# Antibody Fv variants against a Sphingomonas S26 family signal peptidase

The target is an S26 family signal peptidase from Sphingomonas.

Target sequence: MAAFFATAGALTLLALSGRELWPTRLVYNASASVPIGWYAIGEPQDLQAGDVVMVRPPVAVARLLVERRYLGDGVPLLKQLAAGPGMTVCRHENRISVDGTPAAIARDADALGRPLPRWQGCRTLGGGDVFLLNSGAPGSFDGRYFGPSPARDILGKATPLWTW

Starting Fv, numbered sequentially along each chain: VH: QVQLVQSGAEVKKPGASVKVSCKVSGYIDTNPAVHWVRQAPGKGLEWMGGFYPGTIFRIYAQKFQGRVTMTEDTSTDTAYMELSSLRSEDTAVYYCATNRVLSGGTSYFGPWGRGTLVTVSS VL: QSALTQPPSASGSPGQSVTISCTGTSSDIGGHNWVSWYQQHPGKAPKLMIYEVSKRASGVPDRFSGSKSGNTASLTVSGLQAEDEADYYCSSRKPGSNSYVFGTGTKVTVL

A model of the two together, with the target as the first chain:
């Protein structure tokens, strides 16, 4: 559970002065949700399952994130793209699967005993949907709790430069 | 009824690139996914990759990763497949096809374009 | 680069039945019902015949049927006719991605 709330890892956007919308930014990820280290943030194009993306918090849970102080308001997240269009994601009880393969386990409550969001059933993702799941991070607050997200919430593709 | 119209045959030398086009028409709502499948003379079908029009998602078969790029022009509903560093074994008919994924994950290809013959010879 | 395995050829006389196998693994055939079958005449694009293992595409005669057992899908053409002489390919979607695989192909000859 301690790793669940260690997501306050600082995402620092370095905006280059004098550029319209820059193709690349440099950010440091201190969170264990994805490998810790430096990432280059490029245009969100040519995305595939497994890519790391910088995302805006989903609107459906944005207020929950702030109210419970999981994350600062409007702070971008680095999450793994676990599924995209054409793939099916399911939650049955607390078990999460992607295309029938077990992918993660959800918890009922956070470290303070407060209920975590739930969804149930299966969804086959359409062209505007993504599923964000850091399957290697049991404490990640991700799609296991809020389900699929709009693809428009992806702000950039994060390419690891130096991680450990 | 969806139709896919492909660009004409091309002859290329080894080391060059080719860009095949596929104009998709006849749909009235969200464009279906567009995939590319090739077939060398006398050989079977080989999936190369695909994408959802108007989205940032692409997927490439591992064999072609690094050599293939799939793009689109949404103003003309035209998909493109570009294959670089051509070799003689890339001689094939290149098909575009729509791909549908139904609820539950069932998927299939079709309709198909008529194919574009790309010949790679020195 | 893993293709699904099909016999290279199959043959039958008019009116007989021909069955084409398509063998893969639990991850591409055994665990899911995402198998489809395509017919291709010489010089033509493939045509969808069967999807979801056993469902016929629109306009496909009921003499074409599909099934699956374990890691093997099968296409059966009963009441074989001259126009059924073609190449037949199976295909499946791989779970965990939107990647696809085709079978090696089977040439059906009507004797």
């Amino acid at each position: 559970m301690a790793a669940f709330f260690a997501t306050a890892g600082a995402l620092t956007l370095l905006a280059l002065s004098g550029r319209e919308l820059w193709p690349t930014r440099l950010v440091y990820n201190a969170s264990a949700s994805v490998p810790i280290g430096w990432y280059a943030i490029g245009e969100p194009q040519d995305l595939q399952a497994g890519d790391v993306v910088m995302v805006r918090p989903p609107v459906a849970v944005a207020r929950l994130l702030v109210e419970r102080r999981y994350l600062g308001d409007g702070v971008p997240l680095l999450k793994q793209l676990a599924a995209g269009p054409g793939m099916t994601v399911c939650r049955h009880e607390n078990r999460i699967s992607v295309d029938g393969t077990p992918a993660a386990i959800a918890r009922d409550a956070d470290a303070l005993g407060r209920p975590l969001p739930r969804w149930q059933g299966c969804r086959t993702l359409g062209g505007g949907d993504v599923f964000l799941l850091n399957s290697g991070a049991p404490g990640s607050f991700d799609g296991r709790y809020f389900g699929p997200s709009p693809a428009r919430d992806i702000l950039g593709k994060a390419t690891p430069l130096w991680t450990w | 009824q969806v139709q896919l119209v492909q660009s004409g045959a091309e002859v290329k030398k080894p080391g060059a690139s080719v860009k095949v086009s596929c104009k998709v028409s006849g749909y009235i709502d969200t464009n279906p996914a567009v995939h590319w499948v090739r077939q060398a003379p006398g050989k079977g079908l080989e999936w190369m990759g695909g994408f959802y029009p108007g989205t940032i998602f692409r997927i490439y078969a591992q064999k072609f990763q690094g050599r293939v790029t799939m793009t689109e022009d949404t103003s003309t509903d035209t998909a493109y497949m570009e294959l670089s560093s051509l070799r003689s074994e890339d001689t094939a008919v290149y098909y575009c096809a729509t791909n549908r994924v139904l609820s539950g994950g069932t998927s299939y290809f079709g309709p198909w374009g008529r194919g574009t013959l790309v010949t790679v010879s020195s | 680069q893993s293709a699904l395995t099909q016999p290279p050829s199959a043959s039958g006389s008019p009116g007989q039945s021909v069955t084409i196998s398509c063998t893969g693994t639990s991850s591409d055939i055994g665990g899911h019902n995402w198998v489809s079958w395509y017919q291709q005449h010489p010089g033509k694009a493939p045509k969808l015949m069967i999807y979801e293992v056993s469902k016929r595409a629109s306009g496909v005669p009921d003499r074409f049927s599909g099934s699956k057992s374990g890691n093997t899908a099968s296409l059966t053409v009963s009441g074989l006719q001259a126009e059924d002489e073609a190449d037949y390919y199976c295909s499946s979607r791989k779970p965990g991605s939107n990647s696809y695989v085709f079978g090696t192909g089977t040439k059906v000859t009507v004797l």

All structures and effects described here come from computation, not from experiment.

## 1. VH Phe57 to Leu, VL Trp34 to Ala

Introduced together, VH Phe57 to Leu and VL Trp34 to Ala compromise predicted affinity. In the starting baseline, Phe57 in CDR-H2 rests against target Leu47, Leu81, Pro85, Val130 and Ala151, while Trp34 in CDR-L1 lies against target Asp99. The variant cannot be placed reliably on the target. Losing either aromatic ring could be responsible.

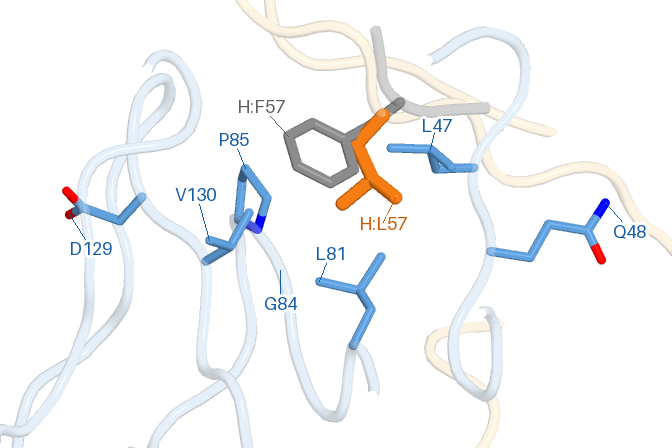
VH Phe57 to Leu near target Leu47, Leu81, Pro85 and Val130, with the old side chain gray, the new one orange and target residues blue. The close-ups each come from a single predicted structure, whose polar contacts are dashed; the text goes by what most predictions agree on, which may be fewer bonds.

## 2. VH Val101 to Ile, VL Arg93 to Thr

VH Val101 to Ile and VL Arg93 to Thr are evaluated as a pair, and the computed call is unfavorable. Val101 in CDR-H3 touches target Gly86. Arg93 in CDR-L3 hydrogen bonds to the Gly86 backbone and forms a salt bridge with target Asp99. No dependable binding mode emerges. Threonine lacks arginine's reach and charge, but the bulkier isoleucine may also contribute.

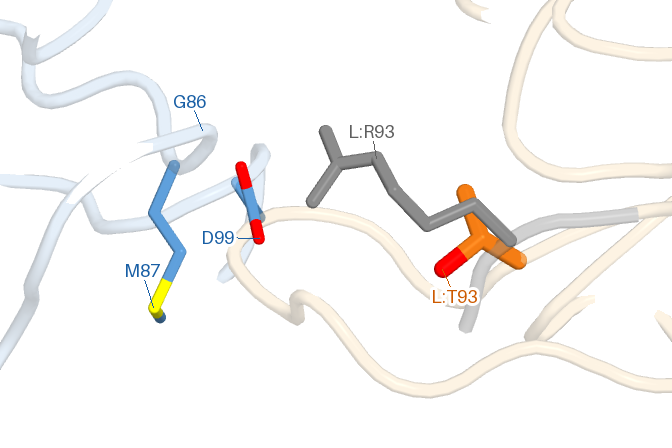
VL Arg93 to Thr, overlaid on the baseline pose, with target Gly86, Met87 and Asp99.

## 3. VL Trp34 to Ile

With VL Trp34 to Ile alone, predicted affinity goes down. Tryptophan packs against target Asp99, whereas the isoleucine variant has no well-defined placement. The broad indole ring probably provides a surface that a shorter, branched side chain cannot replace.

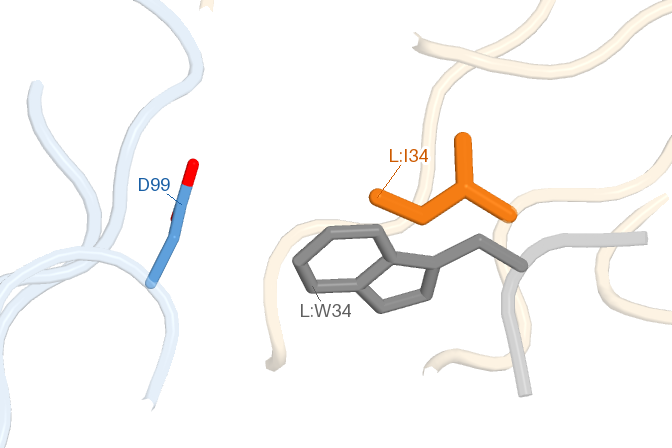
VL Trp34 to Ile beside target Asp99.

## 4. VH Phe57 to His, VL Asn98 to Asp

Relative to the baseline, VH Phe57 to His with VL Asn98 to Asp makes a poorer predicted binder, again with an uncertain pose. Histidine brings polarity to phenylalanine's hydrophobic patch. Asn98 in CDR-L3 hydrogen bonds to the backbone of target Pro85 and touches Met87, and aspartate lacks its side-chain donor. Either change could explain the loss.

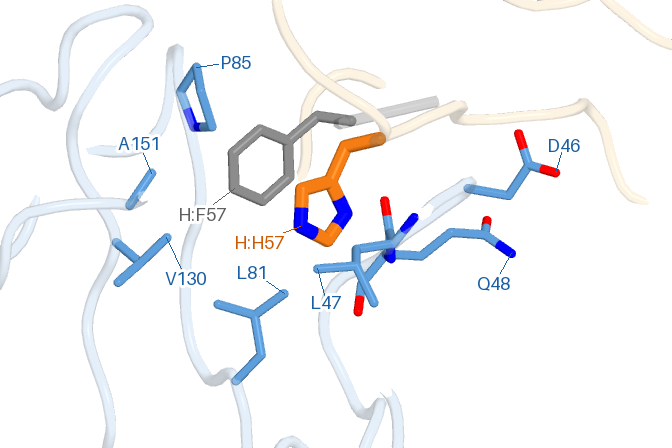
VH Phe57 to His, overlaid on the baseline pose, with target Leu47, Leu81, Pro85, Val130 and Ala151.

## 5. VL Asn98 to Gln

Introduced into the binder, VL Asn98 to Gln greatly improves predicted affinity. Glutamine keeps the contacts with target Pro85 and Met87, adds a hydrogen bond to the Ala49 backbone and packs against Gly84. Its extra methylene seems to let the amide bridge two target loops. Although VH Phe57 loses touch with target Leu81, this variant becomes the baseline.

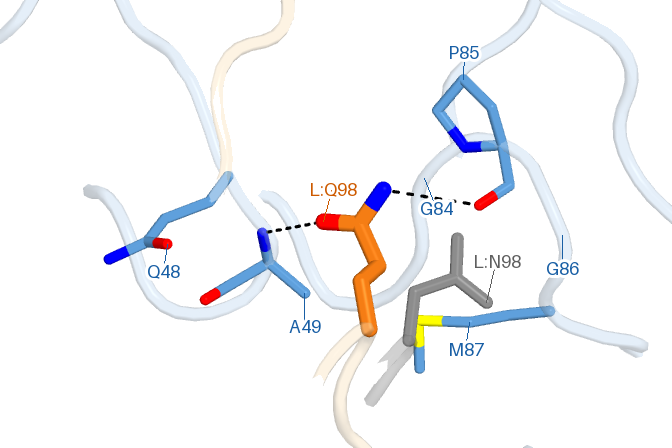
VL Asn98 to Gln among target Ala49, Gly84, Pro85 and Met87.

## 6. VH Thr55 to His, VL Arg93 to His

The call on VH Thr55 to His with VL Arg93 to His is unfavorable for predicted binding. Thr55 in CDR-H2 touches target Gly127, and histidine adds a hydrogen bond to that residue's backbone plus packing on Pro85 and Ala151. VL His93, however, loses the salt bridge to target Asp99. The binder shifts, and VH Phe57 trades target Leu47, Val130 and Ala151 for Gln48 and Leu81. The two effects cannot be separated, and neither substitution is kept.

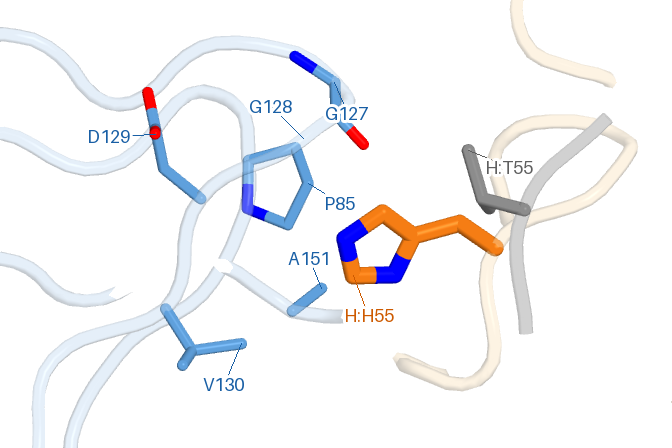
VH Thr55 to His with target Pro85, Gly127 and Ala151.

## 7. VL Pro95 to Ala

For VL Pro95 to Ala, predicted affinity goes up. Both residues only graze target Asp99, so direct contacts do not explain the gain. VL Arg93 now packs against target Met87, which suggests that removing the proline lets CDR-L3 settle differently. Ala95 joins the baseline.

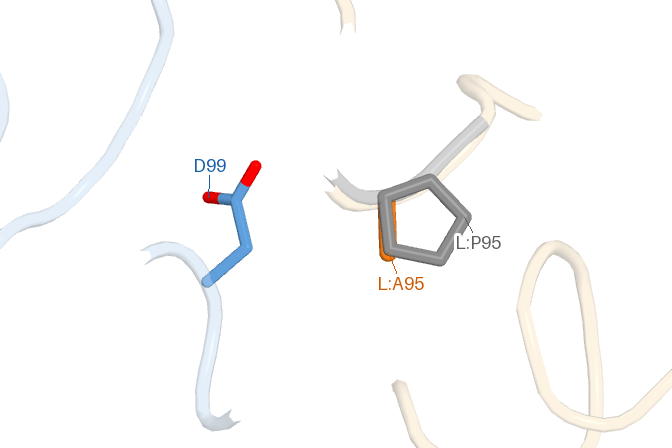
VL Pro95 to Ala near target Asp99.

## 8. VL Arg93 to Gln

Against the new baseline, VL Arg93 to Gln makes a much poorer predicted binder. Arginine engages target Gly86, Met87 and Asp99, while glutamine offers only a hydrogen bond to Asp99. Elsewhere, VH Gly104 loses its backbone hydrogen bond to target Thr124, and VL His32 leaves target Asp99. A shorter, neutral donor appears insufficient here.

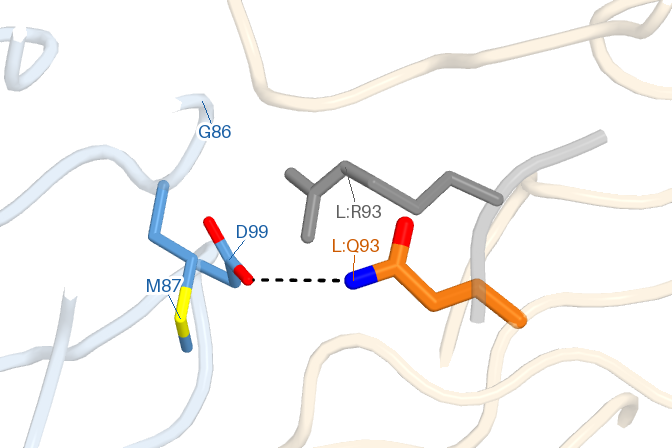
VL Arg93 to Gln with target Gly86, Met87 and Asp99.

## 9. VL Ser97 to Thr, VL Ser99 to Tyr

Together, VL Ser97 to Thr and VL Ser99 to Tyr improve predicted affinity. Thr97, like the serine before it, only brushes target Met87 and Asp99. VL Ser99 has no lasting target contact, but tyrosine reaches far enough to hydrogen bond with target Gln48. Neither substitution is isolated, so the gain belongs to the pair, and both enter the baseline.

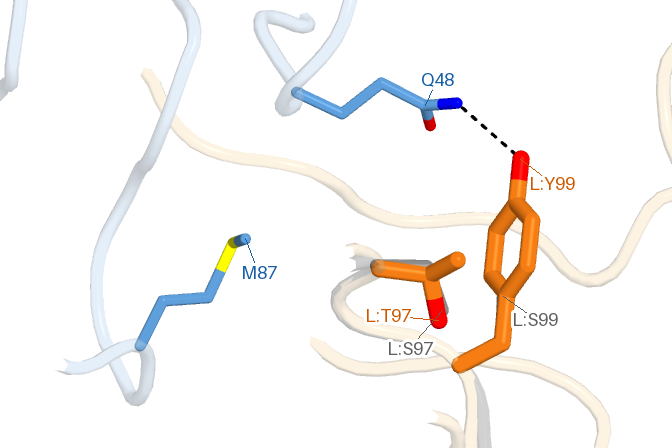
VL Ser97 to Thr and VL Ser99 to Tyr with target Gln48 and Met87.

## 10. VL Gln98 to Pro

VL Gln98 to Pro is evaluated next, and the computed call is strongly unfavorable. Proline cannot donate the hydrogen bonds to target Ala49 and Pro85, and retains only a faint contact with Met87. VH Tyr52 also loses its hydrogen bond to target Pro85, and VH Ile56 and Arg58 lose theirs to target Leu47. Gln98 may therefore help seat CDR-H2 as well.

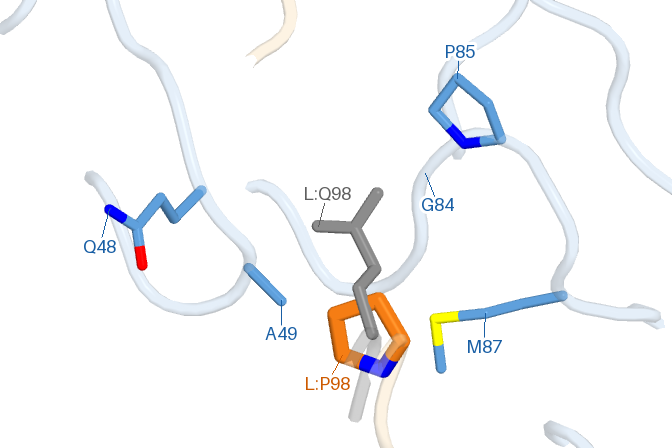
VL Gln98 to Pro with target Ala49, Gly84, Pro85 and Met87.

## 11. VL Arg93 to Ile

With VL Arg93 to Ile, predicted affinity falls sharply. Isoleucine keeps none of arginine's contacts with target Gly86, Met87 and Asp99, and the Fv adopts a different pose. A nonpolar side chain cannot pair with the carboxylate or the backbone, which likely removes an anchor for the whole binder.

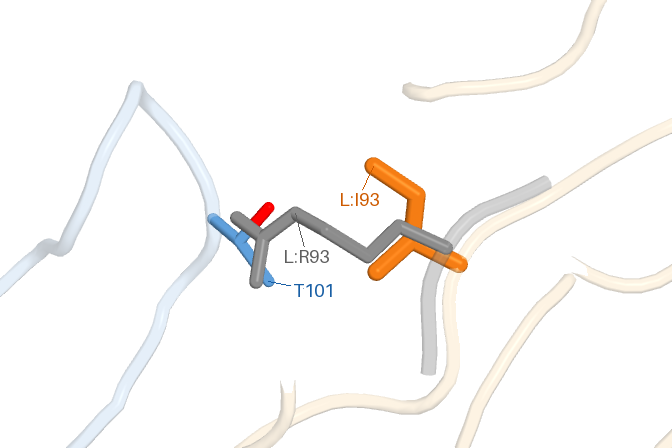
VL Arg93 to Ile near target Thr101, with the baseline binder overlaid on the variant's pose.

## 12. VL Arg93 to Tyr

Relative to the baseline, VL Arg93 to Tyr makes a far weaker predicted binder. Tyrosine packs against target Asp99 and hydrogen bonds to it, but gives up the salt bridge and the Gly86 and Met87 contacts. The bond from VH Gly104 to target Thr124 also disappears. As with glutamine, reaching Asp99 without a positive charge seems inadequate.

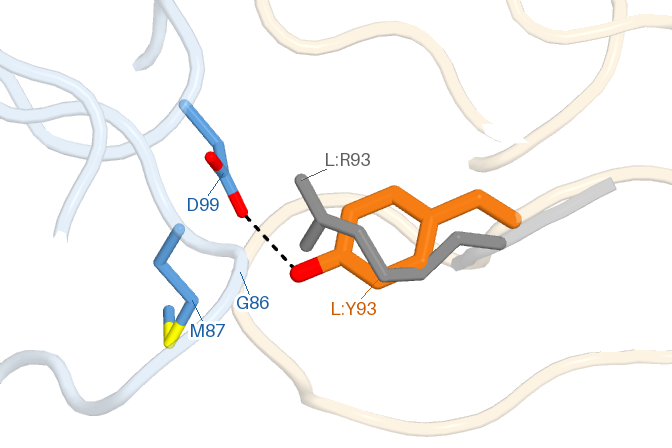
VL Arg93 to Tyr with target Gly86, Met87 and Asp99.

## 13. VH Phe57 to Tyr

Introduced into the binder, VH Phe57 to Tyr roughly conserves predicted affinity. The ring stays on target Leu47 and Pro85, exchanges Val130 and Ala151 for Leu81, Gly84 and Gly127, and gains a hydrogen bond to the Asp129 backbone. VH Ile59 picks up target Gln48, while VH Tyr52 loses its bond to target Pro85. These changes appear to cancel, and the baseline keeps phenylalanine.

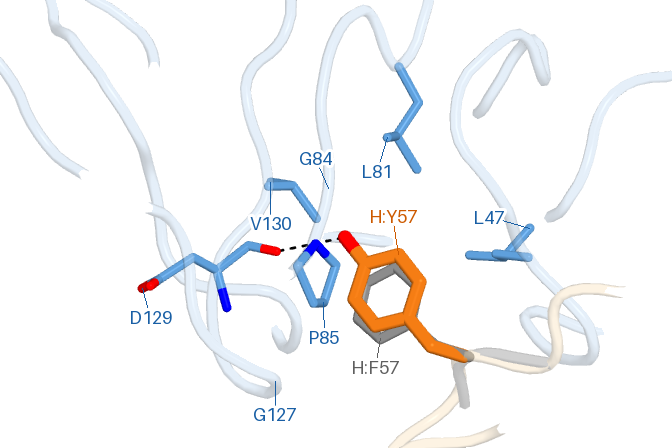
VH Phe57 to Tyr with target Leu47, Leu81, Pro85, Gly127 and Asp129.

## 14. VH Arg58 to Tyr

The call on VH Arg58 to Tyr is strongly unfavorable for predicted binding. Arg58 in CDR-H2 lies against target Asp46 and pairs backbone to backbone with Leu47, whereas tyrosine scarcely meets either. VH Ile56 loses its backbone bonds to both, and VH Tyr52 its bond to target Pro85, although VH Phe57 gains some packing. Arginine's flexibility, or its charge beside an aspartate, may help keep the backbones aligned.

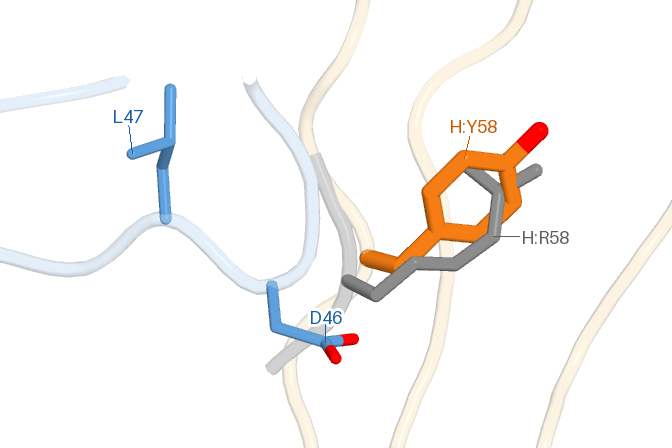
VH Arg58 to Tyr with target Asp46 and Leu47.

## 15. VL Tyr99 to Phe

For VL Tyr99 to Phe, predicted affinity is essentially flat. Without the hydroxyl, the hydrogen bond to target Gln48 gives way to a marginal contact. That bond apparently adds little, so the earlier paired gain may come from the ring or from VL Thr97. The baseline keeps tyrosine.

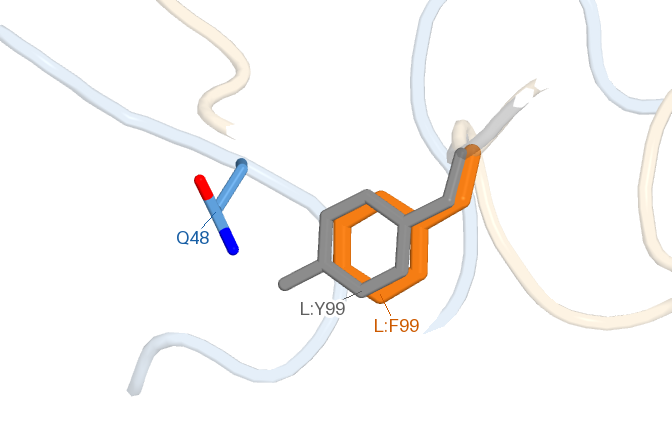
VL Tyr99 to Phe beside target Gln48.

## 16. VH Phe57 to Arg

Compared with the baseline, VH Phe57 to Arg makes a much poorer predicted binder, with no trustworthy pose. Phenylalanine sits among target Leu47, Pro85, Val130 and Ala151. Burying a charge there is probably costly, consistent with tyrosine being the only tolerated replacement among those tried.

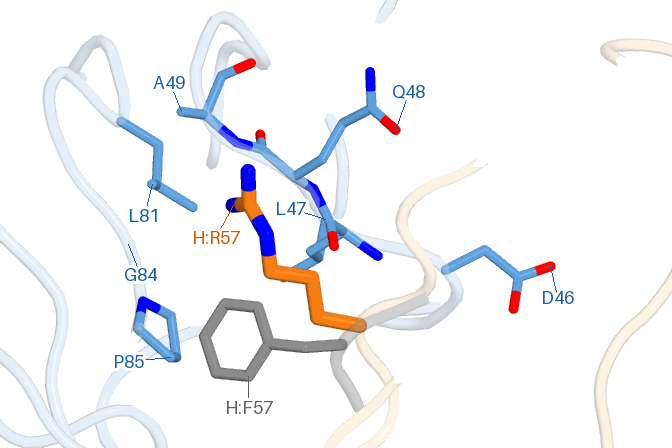
VH Phe57 to Arg, overlaid on the baseline pose, with target Leu47, Leu81, Gly84 and Pro85.

## 17. VL Gln98 to Phe

Introduced into the binder, VL Gln98 to Phe severely compromises predicted affinity. The ring packs against target Gln48, Ala49, Ala83, Gly84 and Met87, but cannot form glutamine's hydrogen bonds to the Ala49 and Pro85 backbone. VH Tyr52, Thr55 and Ile56 also lose contacts with target Pro85, Gly127 and Asp46, respectively. Extra packing does not appear to make up for the missing amide.

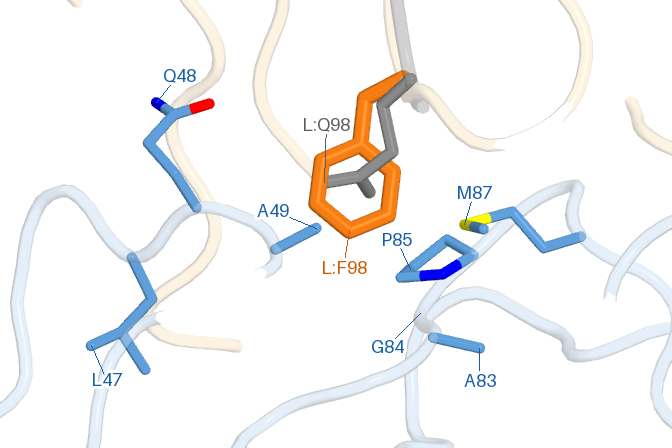
VL Gln98 to Phe with target Gln48, Ala49, Ala83, Gly84, Pro85 and Met87.

## Final design and target preferences

The best design is variant 9, which carries VL Pro95 to Ala, Ser97 to Thr, Asn98 to Gln and Ser99 to Tyr, all in CDR-L3. It is predicted to bind far better than the start, with a confidently modelled interface.

Final sequence: VH: QVQLVQSGAEVKKPGASVKVSCKVSGYIDTNPAVHWVRQAPGKGLEWMGGFYPGTIFRIYAQKFQGRVTMTEDTSTDTAYMELSSLRSEDTAVYYCATNRVLSGGTSYFGPWGRGTLVTVSS VL: QSALTQPPSASGSPGQSVTISCTGTSSDIGGHNWVSWYQQHPGKAPKLMIYEVSKRASGVPDRFSGSKSGNTASLTVSGLQAEDEADYYCSSRKAGTQYYVFGTGTKVTVL

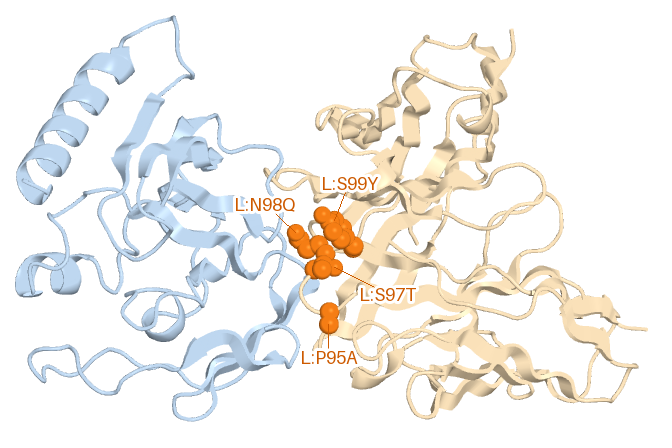
The whole final complex, with the target pale blue, the binder pale orange and side chains that differ from the start shown as orange spheres.

On the light chain, the predictions favor arginine at VL 93, linking target Asp99 to the Gly86 backbone, and tryptophan at VL 34 against the same aspartate. At VL 98 they favor glutamine, whose amide reaches the backbone of both target Ala49 and Pro85. Alanine is preferred to proline at VL 95, and threonine at VL 97 works alongside either tyrosine or phenylalanine at VL 99.

On the heavy chain, they favor phenylalanine or tyrosine at VH 57, on the hydrophobic patch around target Leu47 and Pro85. Arginine at VH 58 goes with intact backbone pairing between CDR-H2 and target Asp46 and Leu47.

The predictions argue against a neutral residue at VL 93, isoleucine at VL 34, a charge at VH 57, tyrosine at VH 58, and any trade of the VL 98 amide for proline or hydrophobic bulk.